# A nanobody against a tryptophan patch on adenylate cyclase

A tryptophan on a helix, with glutamates on either side, marked the site on this target, an adenylate cyclase from Streptomycetaceae. The binder was a nanobody (VHH), numbered here sequentially along its chain and not by an antibody scheme. Every structure and every gain, loss or lack of change described below was computed, not measured.

Target sequence: MSNEIERKFLAPVTGPFSEIPATPVQQGYLARGENEEARVRRQGDEYTLAVKKGRGIKRQEFEIAIGAQEFAVLWPATEGARVSKSRRALPLHDGAIAYVDVFEGHLAPLATVEVEFGSEEEAWAFEPPEWFGPEVTGDDRYANANLSSSGAPPAPSPTGQR

Starting nanobody: QVQLQESGGGLVQAGGSLRLSCAASGNTSSILKMGWYRQAPGKEREFVAGIIRIATAYADSVKGRFTISRDNAKNTVYLQMNSLKPEDTAVYYCAARLIGERGYYWGQGTQVTVSS

Co-folded model of the target and the binder:
């Protein structure tokens, strides 16, 4: 499947997920456009190259595994466009998994939580737990590609103007 | 409390188009999400399309044919329905979810009938 369906929220830096072991994530962007991005990622011992197209709940994605040597060759080209974070996977009550990212470096203390879905209908129906912060799905300021070269934006309004 | 008023339903030939509107009034600043459901005779109400913040969601059966949009200044949500099929025949309901409430507010519904 080449599509990803997800919703994204701000999160506290500590919460129900804090006792779950974190996986370090480093990602850097080779290209960034309004509706397209290309990035390399190291997540634990896994290395990937991905292209994403689109915005909002559903985006097209092409992703392949690469090796550590390919990552090392590509990584310098991402200078100035990188994100470092730790990721935890928290199972939710209804069987969904919340991916909580606590950002490091210039983005600290930003934290986000993402939930992936099998369909847009499931994404629509999802009711976030109370500890989730404001929803930022589709807010370009919180896209990893934009965070990679910017500081953390101010928190969005609770009234959902975004 | 919000009140929802649908309009734009009617009779259309297969392959045609309709545009539904849903105007919200009352406590509109608390609206978290708005969308469309439909119910055909003898069937359960089913999700059609919705807007949460700036993101849109669609049922598989309408993807590529229906487009949901919002005019924030008018507190109105639109459903543009193209390439209509007889199986799209249903009463279409506008729904809204408010911050801090568990249930949906519903409009009265508008009939869409697609003839062969």
């Amino acid at each position: 499947m080449s599509n990803e369906i997800e919703r994204k929220f701000l999160a506290p830096v500590t919460g129900p997920f804090s006792e779950i072991p974190a996986t370090p994530v480093q990602q850097g962007y080779l290209a960034r456009g309004e509706n397209e991005e290309a990035r390399v990622r190291r997540q634990g011992d896994e290395y990937t190259l991905a292209v994403k197209k689109g915005r909002g709940i559903k985006r097209q994605e092409f992703e392949i595994a690469i090796g550590a040597q390919e990552f090392a060759v590509l990584w310098p080209a991402t200078e100035g466009a990188r994100v470092s974070k730790s990721r935890r996977a928290l199972p939710l009550h209804d069987g969904a998994i919340a991916y909580v990212d606590v950002f490091e470096g210039h983005l600290a203390p930003l934290a986000t939580v993402e939930v992936e879905f099998g369909s847009e209908e499931e994404a629509w129906a999802f009711e976030p737990p109370e500890w989730f912060g404001p929803e930022v799905t589709g807010d370009d300021r919180y896209a990893n590609a934009n965070l990679s070269s910017s500081g953390a934006p101010p928190a969005p309004s609770p009234t959902g103007q975004r | 409390q919000v009140q929802l008023q649908e309009s734009g339903g009617g009779l259309v030939q297969a392959g045609g188009s309709l545009r539904l509107s849903c105007a919200a009034s009352g406590n509109t600043s608390s609206i978290l999400k708005m969308g469309w459901y439909r119910q055909a005779p003898g069937k359960e109400r089913e999700f059609v399309a919705g807007i949460i913040r700036i993101a849109t969601a669609y049922a598989d059966s309408v993807k590529g044919r229906f487009t949901i949009s919002r005019d924030n200044a008018k507190n109105t949500v639109y459903l543009q329905m193209n390439s209509l099929k007889p199986e799209d025949t249903a009463v279409y309901y506008c729904a809204a979810r408010l911050i801090g409430e568990r249930g949906y507010y519903w409009g009265q519904g508008t009939q869409v009938t697609v003839s062969s």

In the starting model, the target's Trp124 was surrounded by the binder's Lys33, Tyr37, Phe47 and Ile52. The binder's Lys33 and Arg97 formed salt bridges with the target's Glu127, and its Lys63 formed one with the target's Glu120. Each variant was compared with the parent, meaning the best design up to that point.

## CDR1 and CDR2 around the tryptophan helix

The first variant combined Leu32 to Tyr, Arg53 to Gly and Ile54 to Leu, and it was predicted to bind more tightly. In CDR1, Leu32 had made no steady contact, whereas the tyrosine hydrogen-bonded to the target's Glu127. In CDR2, Arg53 had rested against the target's Glu135 and Arg162, and glycine gave up those contacts, perhaps also easing an awkward meeting of positive charges. Leu54 kept the contact with the target's Gly138 and extended it to Asp139. No single swap could be credited, and all three were carried forward in the new parent.

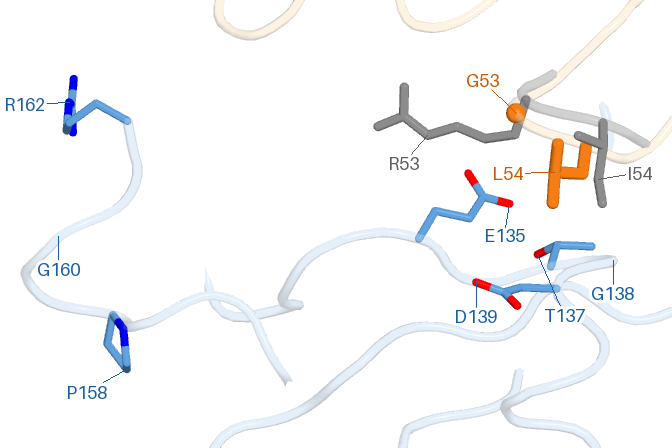
Ile54 to Leu and Arg53 to Gly near the target's Glu135, Gly138, Asp139 and Arg162, with old side chains in gray, new ones in orange and target residues in blue. The close-ups each come from a single predicted structure, whose polar contacts are dashed; the description keeps to bonds found in a majority of the models.

Ala57 to Tyr, in CDR2, was predicted to be advantageous. In the parent, the alanine had touched only the target's Ile57. The tyrosine lay against the target's Arg7 and against Glu120, Ala123 and Trp124 on the helix. Elsewhere, the binder's Lys33 was no longer close to the like-charged Arg7, while Ile52 lost contact with Arg7 and Ala55 drew back from the target's Thr137. The gain probably came from the broad ring covering a surface that a methyl group could not span. This variant became the parent.

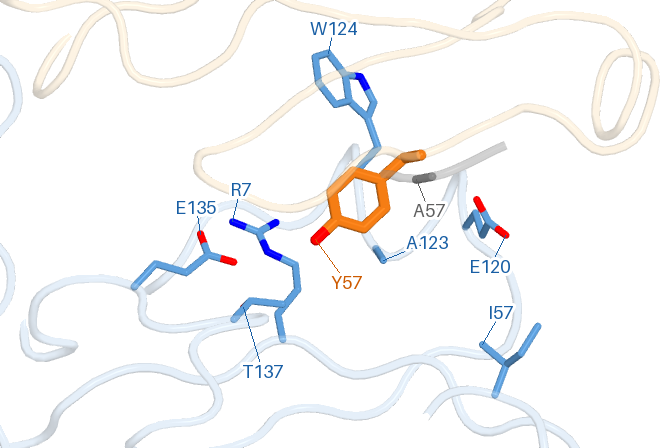
Ala57 to Tyr beside the target's Arg7, Ile57, Glu120, Ala123 and Trp124.

With Leu54 to Arg, predicted binding was about the same. The leucine had leaned on the target's Asp139 in a loop, but the arginine found no steady partner. A positive side chain near an aspartate might have formed a salt bridge, yet none appeared, and the leucine's contact seemed to be worth little. The parent was kept.

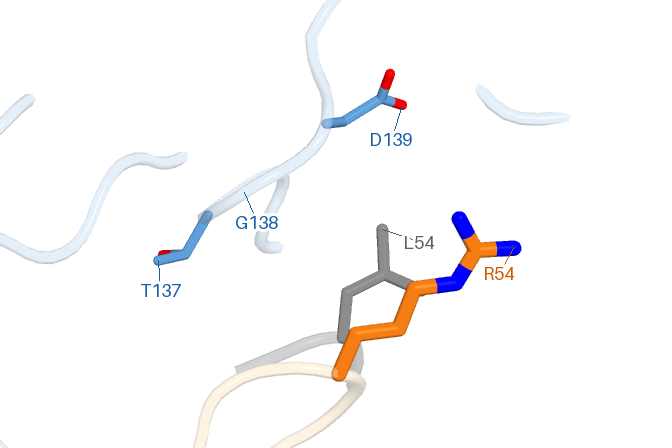
Leu54 to Arg by the target's Thr137, Gly138 and Asp139.

Ile52 to Met, also in CDR2, was predicted to be tolerated. The longer, more flexible methionine preserved the isoleucine's contact with the target's Trp124 and also reached Arg7. The binder's Arg97, meanwhile, lost its close packing against the target's Glu127. Either hydrophobic side chain apparently served beside the tryptophan, and Ile52 stayed.

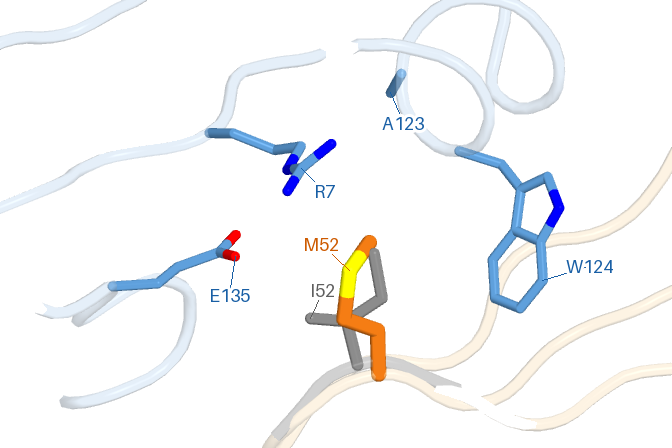
Ile52 to Met next to the target's Arg7 and Trp124.

## CDR1 and the Glu127 loop

Tyr32 to Lys brought no predicted gain or loss. The tyrosine's hydrogen bond to the target's Glu127 became a salt bridge. That glutamate already had the binder's Lys33 and Arg97 as partners, so a further positive charge may have had little to add. The swap was not adopted.

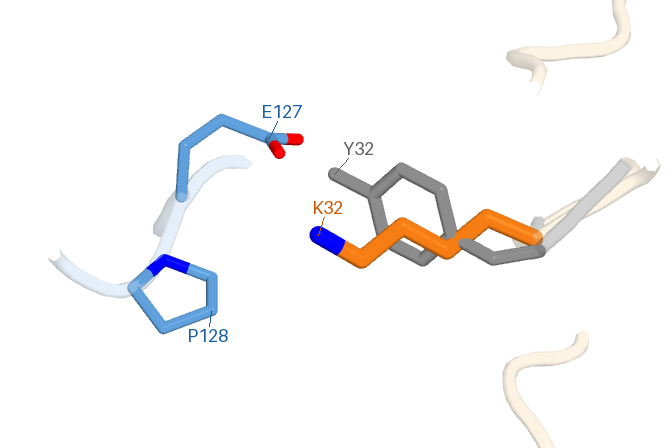
Tyr32 to Lys near the target's Glu127 and Pro128.

Tyr32 to Leu, Lys33 to Met and Tyr57 to Ala together were predicted to be severely damaging. Leu32 lost the hydrogen bond to the target's Glu127 and only grazed Glu135. Met33 still touched the target's Trp124, but it could make neither the lysine's hydrogen bond to that residue's backbone nor its salt bridge with Glu127. Ala57 left the helix and Arg7 for the target's Ile57. The binder shifted on the target, and its Arg97 no longer lay snugly against Glu127. Undoing the helpful swap at position 57 plausibly contributed, although the blame could not be divided. The parent stood.

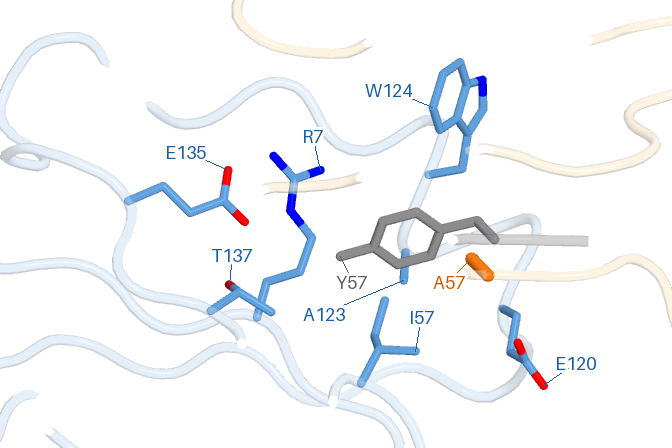
Tyr57 to Ala with the target's Arg7, Ile57, Glu120, Ala123 and Trp124.

The variant carrying Lys33 to Leu, Ile51 to Val and Ala55 to Ser was predicted to bind more weakly. Leucine kept the contact with the target's Trp124 but lost the backbone hydrogen bond and the salt bridge with Glu127. The binder's Tyr32 traded its hydrogen bond to Glu127 for bonds to the target's Arg7 and Glu135, and Arg97 lost its packing against Glu127. In CDR2, positions 51 and 55 only brushed the target's Trp124 and Thr137, respectively, both before and after. The contact changes pointed toward position 33, though the swap was not tested alone. None of the three was kept.

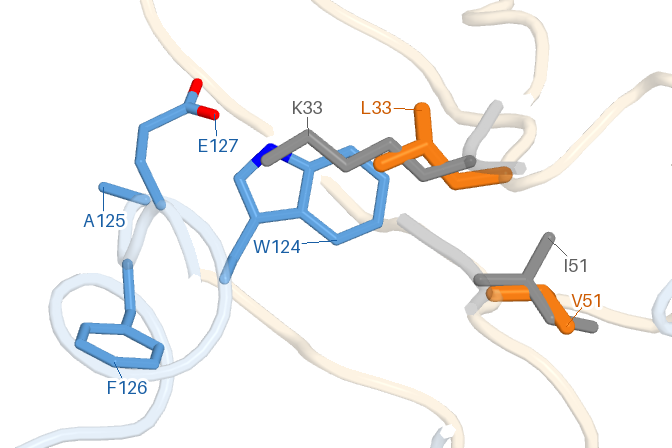
Lys33 to Leu and Ile51 to Val near the target's Trp124, Phe126 and Glu127.

Lys33 to Ala on its own was predicted to be harmless. Alanine still touched the target's Trp124 but lost the lysine's polar contacts, and the binder's Tyr32 also let go of Glu127. This time Arg97, in CDR3, gave up its packing against Glu127, settled against Trp124 and hydrogen-bonded to its backbone, despite coming near the target's positive Arg7. A small residue may have left room for the arginine to take over the lysine's role, where the bulkier leucine and methionine had not. With no predicted gain, the parent kept Lys33.

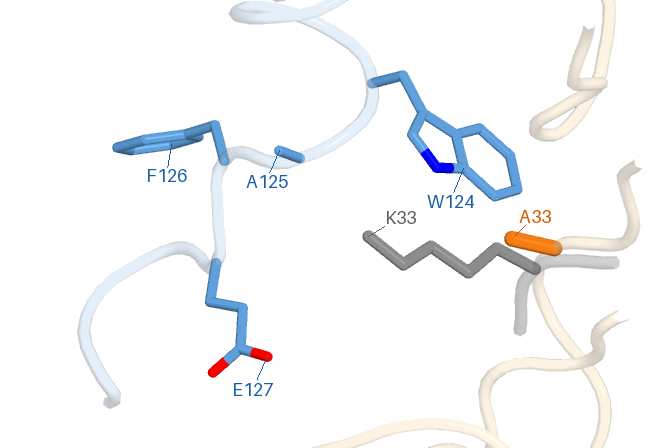
Lys33 to Ala beside the target's Trp124, Ala125, Phe126 and Glu127.

## The rim and the flanks of Trp124

Predicted binding was far weaker with Ser29 to Thr, Gly50 to Asp and Leu54 to Tyr. The variant could not be placed on the target with confidence, so its new contacts were unknown. In the parent, Ser29 in CDR1 had skimmed the target's Thr159 and Arg162, Gly50 in CDR2 had sat at the edge of Trp124, and Leu54 had touched Asp139. A carboxylate crowded beside the tryptophan, on an already acidic surface, was a plausible cause but an untested one. The variant was dropped.

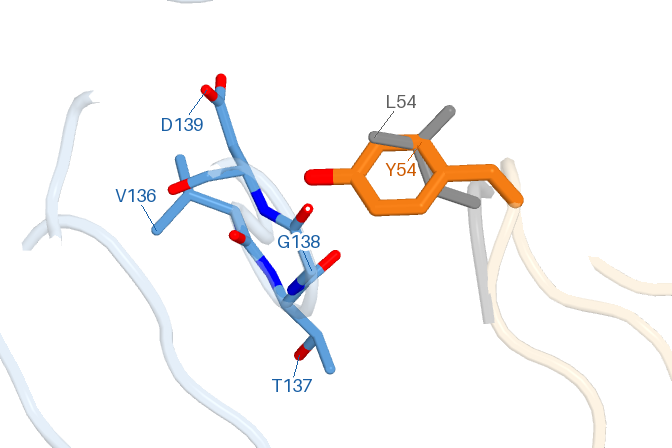
Leu54 to Tyr, with the variant laid onto the parent's pose, near the target's Thr137, Gly138 and Asp139.

Combining Tyr32 to Asp, Lys33 to Met and Tyr104 to Lys gave a large predicted loss. Asp32 made no steady contact where the tyrosine had bonded to the target's Glu127, and Met33 retained only the nonpolar contact with Trp124. In CDR3, Tyr104 had lightly touched both of those target residues, whereas the lysine engaged neither, and Arg97 again lost its packing against Glu127. Removing a positive charge and adding a negative one near the glutamate probably did not suit it, although the swaps could not be separated. The parent was unchanged.

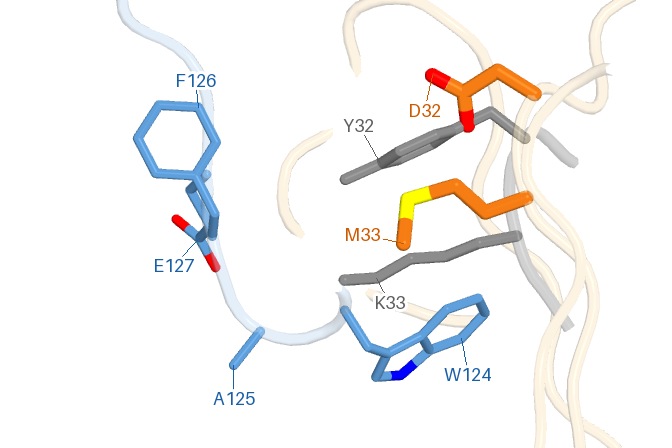
Lys33 to Met and Tyr32 to Asp near the target's Trp124 and Glu127.

## The Glu120 and Glu127 sides of the site

Ile51 to Val, Tyr58 to Ile and Arg97 to His were, as a set, predicted to be tolerated. Position 51 remained in marginal contact with the target's Trp124. In CDR2, Ile58 kept the tyrosine's hydrogen bond to the target's Glu120, which came from the binder's backbone and so needed no particular side chain. His97 replaced the arginine's packing and salt bridge at the target's Glu127 with a hydrogen bond, which seemed sufficient while Lys33 was present. The set was not carried forward.

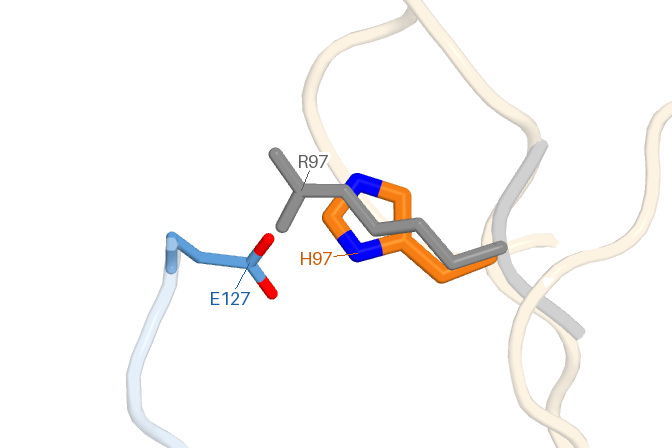
Arg97 to His facing the target's Glu127.

Ile51 to Val, Thr56 to His and Tyr58 to His left predicted binding essentially unchanged. Val51 again only brushed the target's Trp124. Thr56 had been at the fringe of the target's Glu120, and the histidine stayed there while also grazing the target's Ile57. The backbone hydrogen bond from position 58 to Glu120 survived with another side chain. The parent was retained.

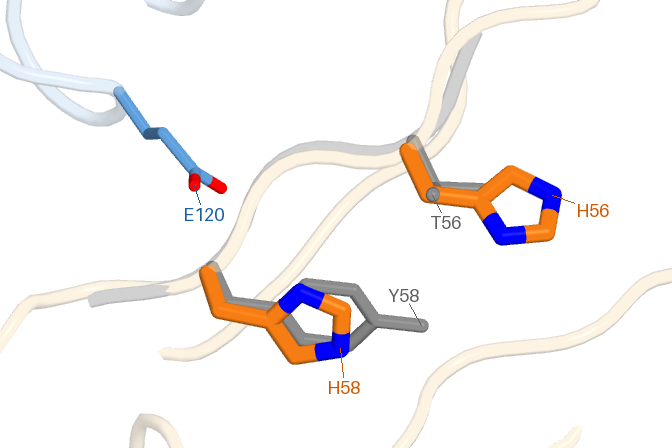
Tyr58 to His and Thr56 to His near the target's Glu120.

## Side chains at the margins of CDR1 and CDR2

Met34 to Phe, in CDR1, was predicted to be neutral. Both residues made only glancing contact with the target's Trp124, so the aromatic ring added no real packing there. The binder's Ile99 gained a contact with the target's Gly160, apparently to little effect. Met34 stayed.

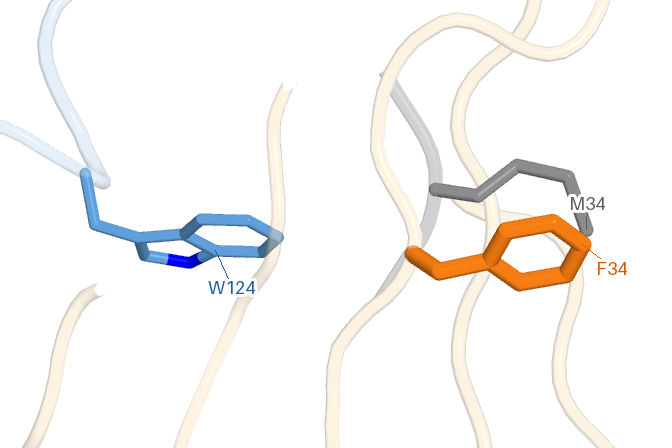
Met34 to Phe near the target's Trp124.

Tyr32 to Gly was predicted to be harmless. Glycine lost the hydrogen bond to the target's Glu127 and made no other steady contact. The bond therefore looked dispensable in this parent, perhaps because the binder's Lys33 and Arg97 already engaged the glutamate. This also cautioned against crediting Tyr32 with the first variant's gain. The tyrosine was kept.

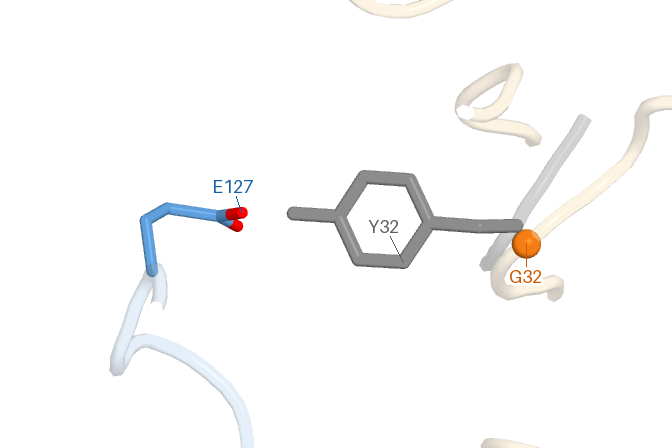
Tyr32 to Gly near the target's Glu127.

For Leu54 to Lys, predicted binding was neither stronger nor weaker. Like arginine before it, lysine gave up the leucine's contact with the target's Asp139 and formed no salt bridge, suggesting that being near an acid was not enough. The parent kept Leu54.

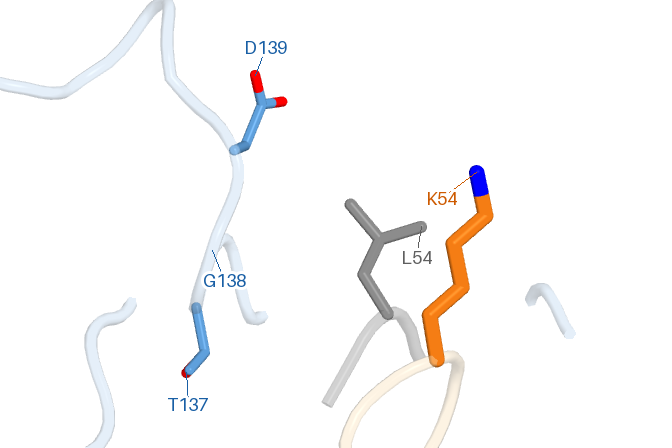
Leu54 to Lys by the target's Thr137, Gly138 and Asp139.

Met34 to Ile was predicted to be tolerated. The branched side chain, like the methionine, scarcely reached the target's Trp124. With three differently shaped hydrophobic residues faring alike, this position seemed to contribute little to the interface, and the swap was not kept.

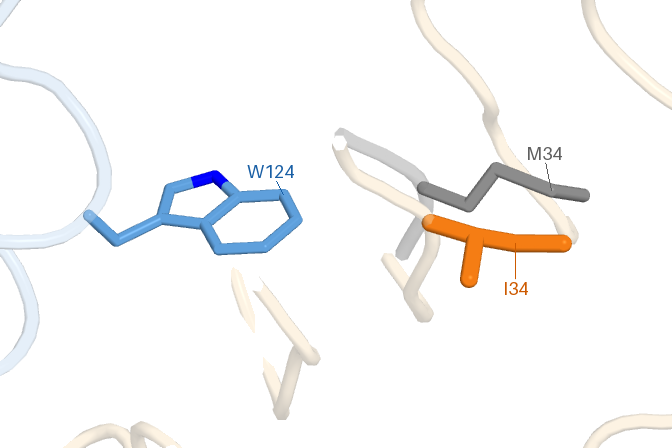
Met34 to Ile near the target's Trp124.

## The interface as a whole

The best design overall was the second variant, which carried Leu32 to Tyr, Arg53 to Gly, Ile54 to Leu and Ala57 to Tyr. It was predicted to bind far more tightly than the starting nanobody, and its interface was modelled with moderate confidence.

Final nanobody: QVQLQESGGGLVQAGGSLRLSCAASGNTSSIYKMGWYRQAPGKEREFVAGIIGLATYYADSVKGRFTISRDNAKNTVYLQMNSLKPEDTAVYYCAARLIGERGYYWGQGTQVTVSS

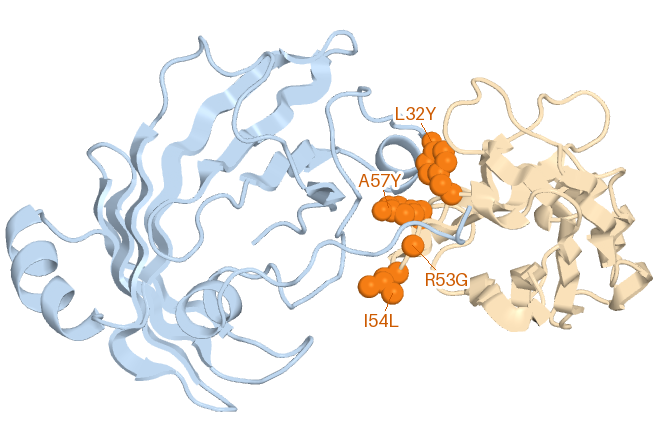
The whole final complex, with the target in pale blue, the binder in pale orange and the side chains that differ from the start as orange spheres.

The predictions favored a binder that enclosed the target's Trp124 with aromatic and hydrophobic side chains. The clearest preference was for tyrosine over alanine at binder position 57, where the ring spanned the helix and Arg7. Isoleucine or methionine served at position 52. The framework's Tyr37 hydrogen-bonded to Trp124 and Phe47 lay against it and Glu121, though neither was varied.

Around that core, the predictions favored positive or hydrogen-bonding partners for the target's glutamates. Lys33 and Arg97 met Glu127, and each could be replaced in a variant that kept the other, by alanine and histidine respectively. Glu120 was held by the untested Lys63 and by the backbone of position 58, whose side chain could vary. Binder positions 32, 34, 51, 54 and 56 accepted several substitutions, and adding a positive charge at 32 or 54 brought no predicted gain.

The predictions argued against shrinking Tyr57, placing leucine or methionine at position 33, and putting aspartate at 32 or 50 near this acidic patch. The warnings about positions 32, 33 and 50 rested only on variants with several swaps, so they were less certain than the preference for Tyr57.